The target is methylated-DNA--protein-cysteine methyltransferase, a DNA repair protein that removes alkyl groups from guanine. Its site here is a largely hydrophobic stretch of loops bordered by helices, and the binder is a 92-residue minibinder.

Target sequence: MHVFERCSDFRKEVYNQLMQIPRGTTRSYAEIAKLMGRPTAYRAVAQACGANVLPVVIPCHRVVASDGSLGGFSSGIETKRQLLKMESVEL

Starting binder sequence: NLIDFAGERFAKYLADEGISSDDFAKDMGFPPGPDMKALAKKEIKKAKKNNGKNFLKIPPPPKKLSKKKRKKYYLLYQIFYHFLKNLYKLNQ

Structure prediction before any mutation:
């Protein structure tokens, strides 16, 4: 049962990719776009992450910018930093 | 539905962090027994009655927990509150 009926197919693909990121690891927005077969769509990936209404459940906190900066997070960037620290991710 | 999906996955996230959903709800000051889905539905219904004001007062984690576990609970309480707020907005 898919609860994202109102999301575009693009956003559903982004969230599906996010749910595959293991605890303790990260991916970049560009890496997610590449995995989707749409390597230039990294800004749209970031927008989909920002629109995520289920943070942690869909682990958008595990996606960071290619330069290692946190980017953004729907619950605030400090919360994202603390979640990653709890998962033993060094930034 | 969205609430059911979110509750199940949040409970799974808690389990991965070594926290039972029952203990988490009890330590937040909620009655024991309801799963995270029922708790979320109850809080959203309460928020609708209060027109979205004072959506959820976040209690401090129990003092009996270690410092490390209290920090983890604080973070997870904040996430749960933001989650409920998002679901409330979607049901407007």
């Amino acid at each position: 049962m898919h609860v994202f009926e109102r999301c575009s197919d693009f956003r559903k693909e982004v969230y599906n990719q996010l749910m595959q990121i293991p605890r303790g690891t990260t991916r970049s927005y560009a890496e997610i776009a590449k995995l989707m077969g749409r390597p230039t769509a990294y800004r749209a990936v970031a927008q989909a992450c920002g629109a995520n209404v289920l943070p942690v459940v869909i682990p958008c906190h595990r996606v960071v910018a290619s330069d290692g900066s946190l980017g953004g997070f729907s619950s605030g960037i400090e919360t994202k930093r603390q979640l990653l620290k709890m998962e033993s991710v060094e930034l | 539905n969205l609430i059911d999906f979110a509750g199940e996955r949040f409970a799974k996230y808690l389990a991965d962090e070594g926290i039972s959903s029952d203990d988490f709800a009890k330590d937040m000051g909620f009655p024991p027994g309801p799963d995270m889905k029922a708790l979320a539905k109850k809080e959203i219904k309460k928020a609708k009655k209060n027109n979205g004001k004072n959506f959820l007062k976040i209690p401090p984690p129990p003092k009996k927990l270690s410092k490390k576990k209290r920090k983890k609970y604080y973070l997870l309480y904040q996430i749960f509150y933001h989650f409920l707020k998002n679901l409330y907005k979607l049901n407007q």

The binder's helix 1 lies against target V3, M19, L54 and V57, with binder E17 forming a salt bridge to target R23. Helix 4 runs from target M86 past F73 to V53. Every structure and binding outcome here is computed, and none is measured. Each candidate applies one or more swaps to the baseline, meaning the best design so far.

What happens when F83I replaces an aromatic ring in the binder's helix 4 with a branched chain?

Result: Predicted binding is far stronger. F83 rests only on target L54, whereas I83 also meets P55 and V57. Binder H82 gains a hydrogen bond to target S75, and binder L87 settles against L54. Isoleucine probably fits the contours of this hydrophobic loop better than a flat ring does. F83I enters the baseline.

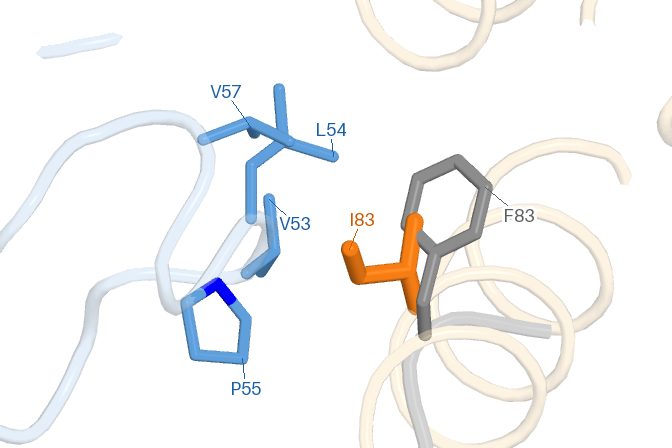
F83I beside target V53, L54, P55 and V57, with the old side chain in gray, the new one in orange and target residues in blue. In every panel, a dashed line is a polar contact in that particular model; the text follows the consensus of the predictions, so the two can differ.

What comes of pairing A25I, in the binder's helix 2, with P34M, in a loop?

Result: The candidate ranks better. Neither position holds a steady contact with the target, before or after. Elsewhere, binder I79 picks up target T79 and binder L75 lets go of M86. These contacts do not explain the gain, and neither swap can be credited alone. Both are carried forward.

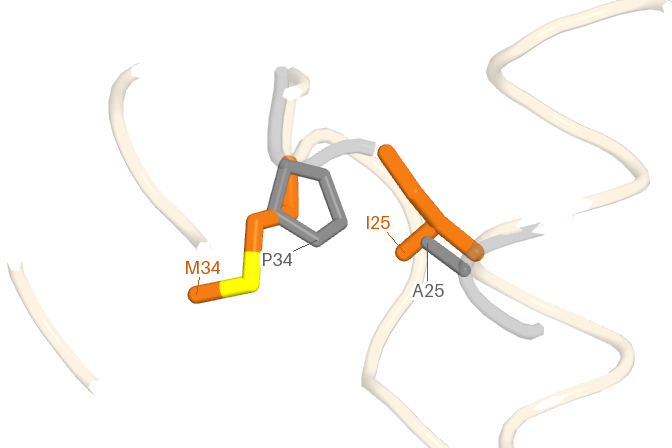
A25I and P34M, with no target residue near enough to be drawn.

How does the binder respond to I83W, which installs the largest aromatic side chain?

Result: Computed binding goes down sharply. W83 keeps target L54 but loses P55 and V57, just the pattern phenylalanine shows, and binder H82 loses its hydrogen bond to S75. A bulky ring seems unable to nestle into this loop. The baseline keeps I83.

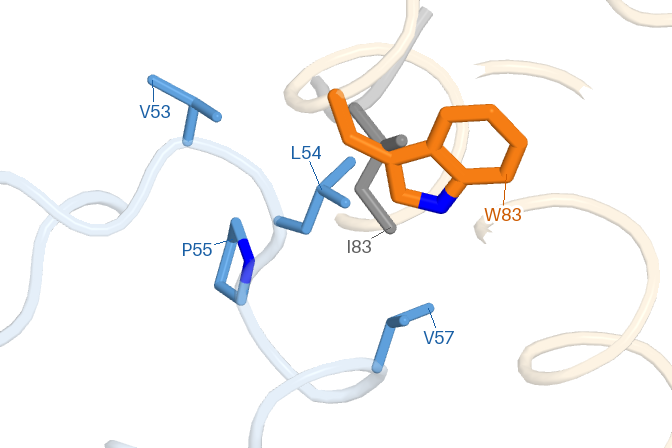
I83W beside target V53, L54, P55 and V57.

What if A6G in helix 1 is combined with L75F in helix 4?

Result: The modelled interface deteriorates greatly. Binder A6 grazes target L54 and V57, and G6 grazes only V57. F75 retains the leucine's contacts with target T79, Q82 and L83 and adds M86, but binder F10 parts from V57 and I79 from F73. Glycine may loosen the helix, or the ring may displace its neighbors. The two effects cannot be separated, and both swaps are dropped.

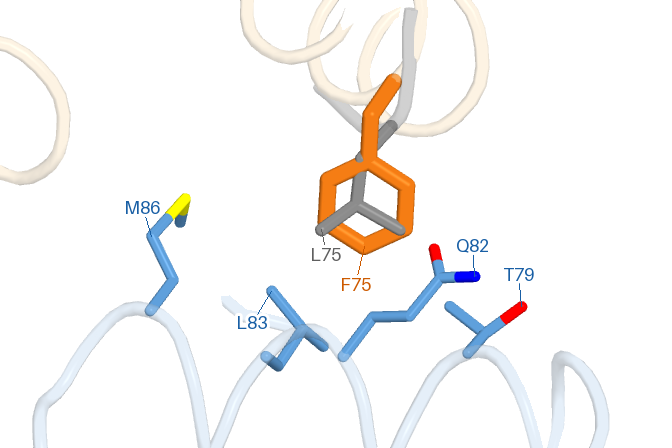
L75F beside target T79, Q82, L83 and M86.

What does R9L do by trading a positive charge for a hydrophobic side chain in helix 1?

Result: This candidate is predicted to bind more tightly. Binder R9 lies against target M19 and V57, and by this stage it lacks the hydrogen bond to the V57 backbone seen in the starting design. L9 touches the same partners, and binder A6 now sits firmly on L54. Leucine plausibly covers this greasy patch without the cost of partly burying a charge. R9L joins the baseline.

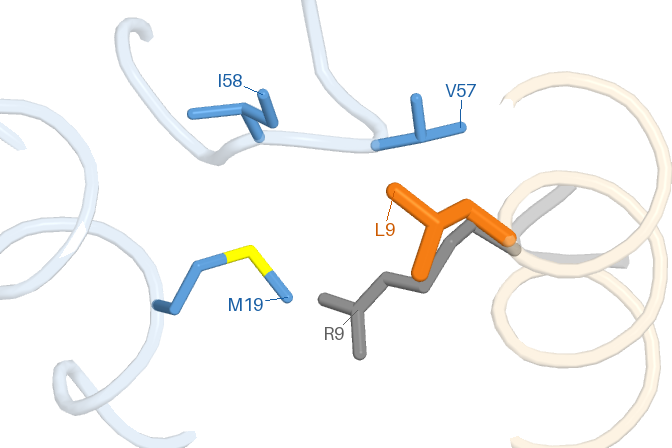
R9L beside target M19, V57 and I58.

And if L9V shortens that side chain by one carbon?

Result: Predicted binding is much weaker. Binder V9 still touches target V57 but no longer reaches M19, which both arginine and leucine do. The position appears to need length as well as hydrophobicity, and valine is also less at home in a helix. L9 stays.

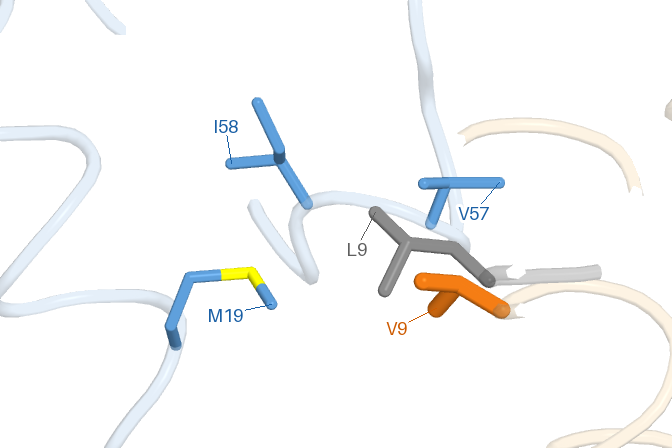
L9V beside target M19, V57 and I58.

What follows from L76Q, which makes a helix 4 position polar?

Result: It ranks far worse. Binder L76 only brushes target M86, yet with glutamine there the binder cannot be placed on the target with confidence. So light a contact hardly accounts for this, and the leucine may instead support the binder's own fold. The swap is discarded.

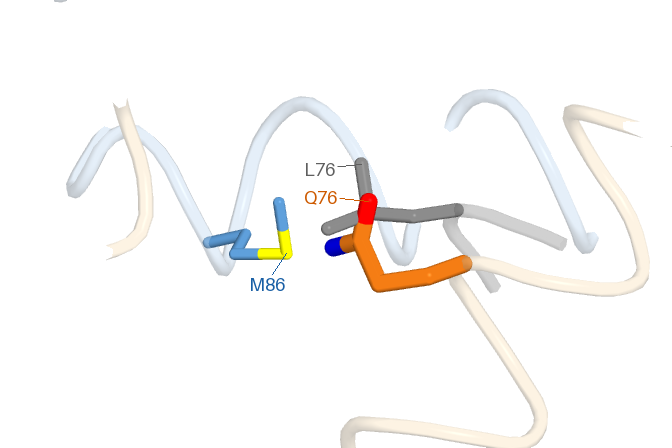
L76Q beside target M86.

How does D16N fare, removing a negative charge from helix 1?

Result: Computed binding goes down. Binder D16 and N16 both make only glancing contact with target R23, while binder A6 slips off L54 and L75 gains T79. Charges attract without close packing, so the aspartate may help through its pull on the arginine. The baseline keeps D16.

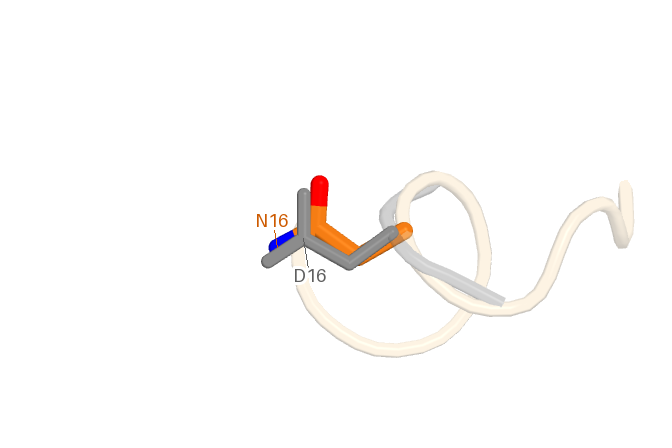
D16N, with no target residue close enough to appear.

What is the effect of F5Y, which adds a hydroxyl to a ring in helix 1?

Result: The binder is predicted to bind far more weakly. F5 sits snugly against target M1, V3 and L54, whereas Y5 loses V3 and only skims the others. Nearby, binder L2 loses F4 and A6 loses L54. The hydroxyl probably finds neither room nor a polar partner in this hydrophobic corner. F5 is retained.

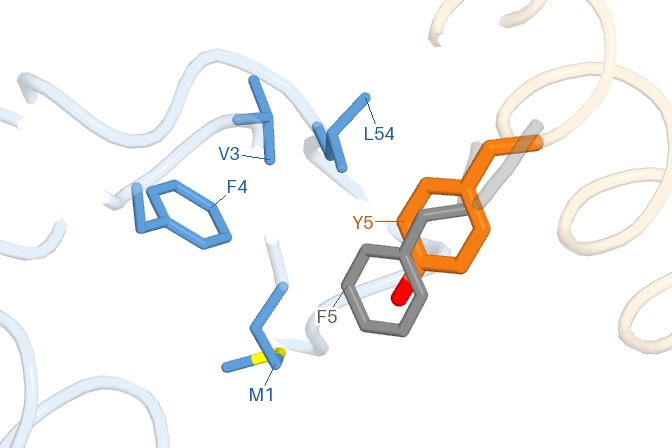
F5Y beside target M1, V3, F4 and L54.

What happens with E17K, a charge reversal in helix 1, together with L90Q in helix 4?

Result: The pair ranks far worse, and no reliable bound arrangement emerges. In the baseline, binder E17 forms a salt bridge with target R23 and leans on M86, though it lies near the like-charged E87. Binder L90 covers target V53. Lysine could repel R23 and glutamine could weaken the hydrophobic cover, but either or both may be responsible. Neither is kept.

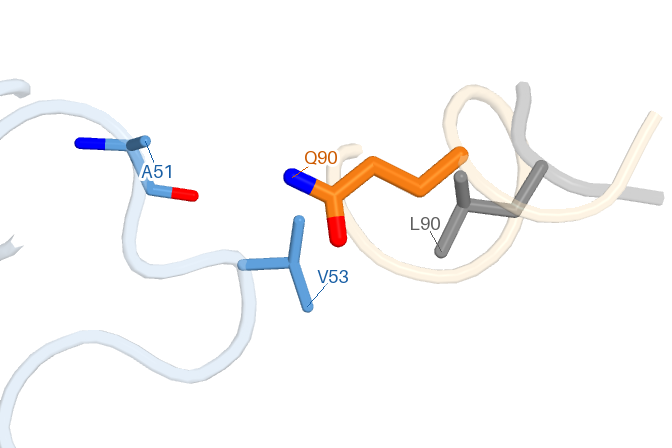
L90Q beside target A51 and V53, with the variant laid onto the earlier design's pose.

What about E17D, which shortens the binder's acid, combined with L76F?

Result: The modelled interface deteriorates markedly. D17 preserves the salt bridge to target R23 and sits clear of E87, but gives up M86. F76 presses on M86, which the leucine only brushes, and binder Y13 stops packing against E87. Keeping the salt bridge is evidently not enough, although the loss cannot be assigned to one swap. The baseline stands.

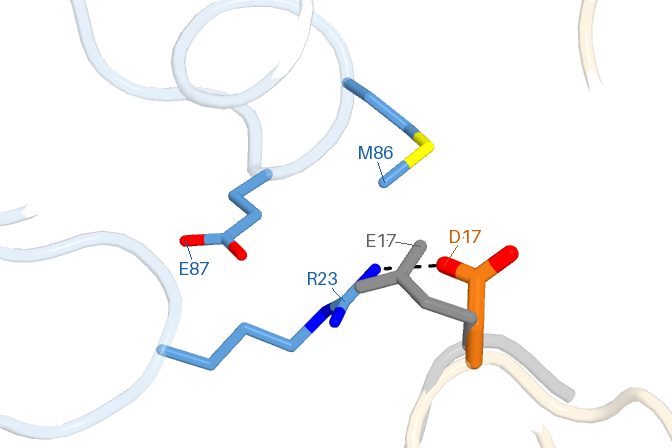
E17D beside target R23, M86 and E87.

How does K72Q play out, neutralizing a charge in helix 4?

Result: Predicted binding is about the same. Binder Q72 lies against target M86 just as K72 does. That contact probably relies on the carbon stem both side chains have, with little role for the charge. The baseline keeps K72.

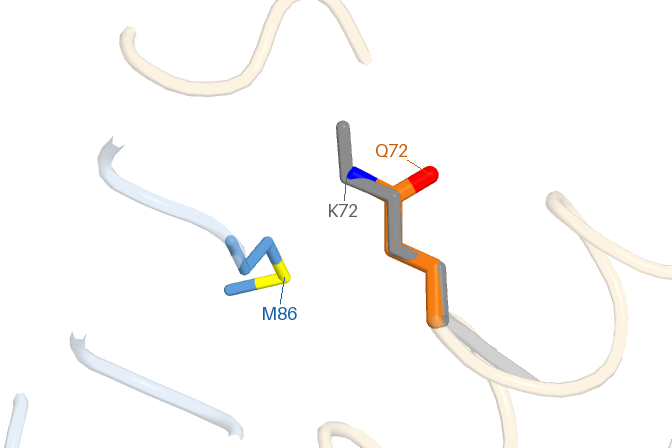
K72Q beside target M86.

What does I83Q do, placing a flexible polar side chain at binder position 83?

Result: The candidate ranks worse. Q83 holds on to target L54 but loses P55 and V57. The drop is smaller than with tryptophan, perhaps because glutamine can bend aside, yet its amide is a poor match for a hydrophobic surface. I83 remains.

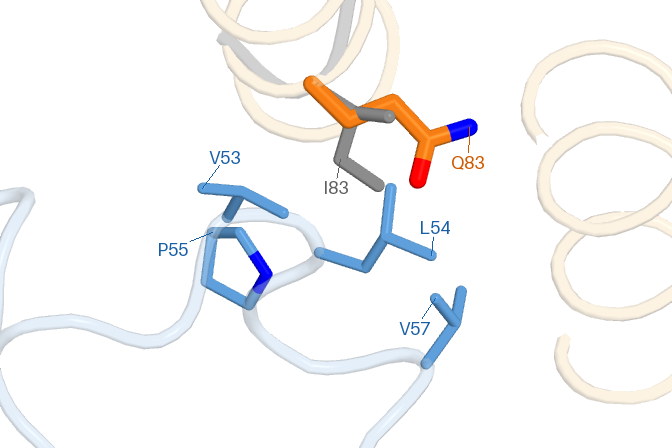
I83Q beside target V53, L54, P55 and V57.

What if I83V and L87Y are made together, one helical turn apart?

Result: Computed binding falls a long way. Binder V83 keeps target L54 and P55 but falls short of V57, and Y87 has no lasting contact where L87 rests on L54. Helix 1 also loses touch with target F4, L54 and V57 through L2, A6 and F10. Each swap removes packing, so neither can be blamed alone, and both are dropped.

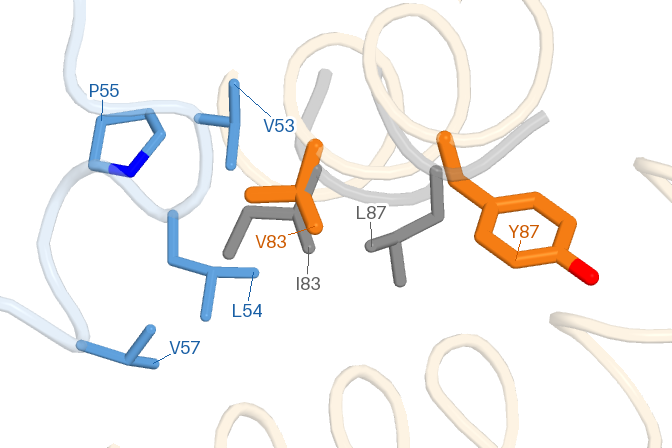
I83V and L87Y beside target V53, L54, P55 and V57.

How do N86F and L90V fare near the end of the binder's helix 4?

Result: Predicted binding is far weaker. Both positions still touch target V53, but F86 cannot make the hydrogen bond that N86 forms with the V53 backbone. Losing that bond is a plausible cause, though the shorter V90 may also contribute. The baseline is unchanged.

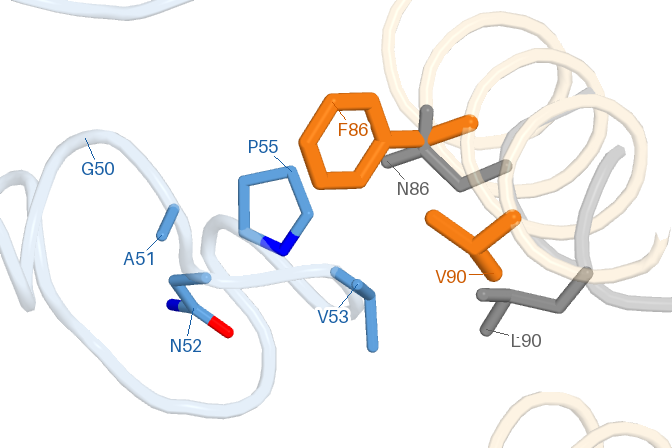
N86F and L90V beside target G50, A51, N52, V53 and P55.

What comes of L87H, which puts a polar ring in the binder's helix 4?

Result: The candidate is predicted to bind much more weakly. Like tyrosine, H87 fails to keep the leucine's contact with target L54, and binder A6 loses L54 as well. This single swap suggests that position 87 matters in its own right, and that a polar ring suits it poorly. L87 stays.

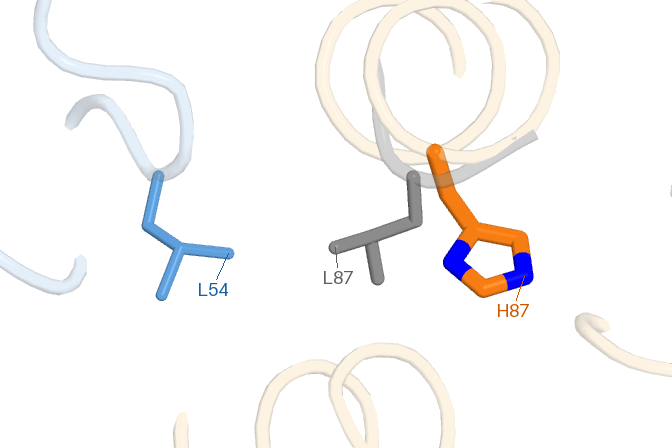
L87H beside target L54.

The best design overall is the baseline reached with R9L, which also carries F83I, A25I and P34M. It ranks far better than the starting design, and its interface is predicted with confidence.

Final binder sequence: NLIDFAGELFAKYLADEGISSDDFIKDMGFPPGMDMKALAKKEIKKAKKNNGKNFLKIPPPPKKLSKKKRKKYYLLYQIFYHILKNLYKLNQ

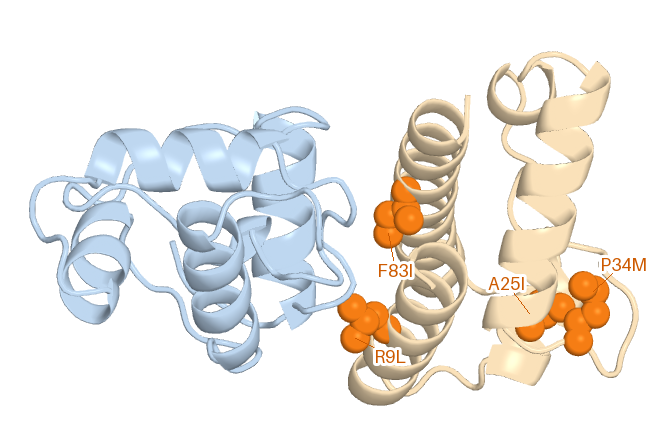
The whole final complex, with the target in pale blue, the binder in pale orange and side chains that differ from the start as orange spheres.

The predictions favor closely fitted hydrophobic side chains around the target's V53 to V57 loop. Isoleucine does best among those tried at binder position 83, spanning target L54, P55 and V57. Leucine is preferred at 9, where it reaches M19, and at 87, where it covers L54. Phenylalanine at 5 suits the corner formed by target M1, V3 and L54. Binder L76 is worth keeping despite its faint contact, while position 72 accepts lysine or glutamine.

Around this core, the favored design places binder D16 and E17 near target R23 and makes hydrogen bonds from Y13 to E87, H82 to S75 and N86 to the V53 backbone. Of these binder residues, only D16 is tested alone. The predictions argue against aromatic or polar side chains at 83, a short or charged one at 9, a hydroxyl on the ring at 5, polar replacements at 76 or 87, and removing the charge at 16.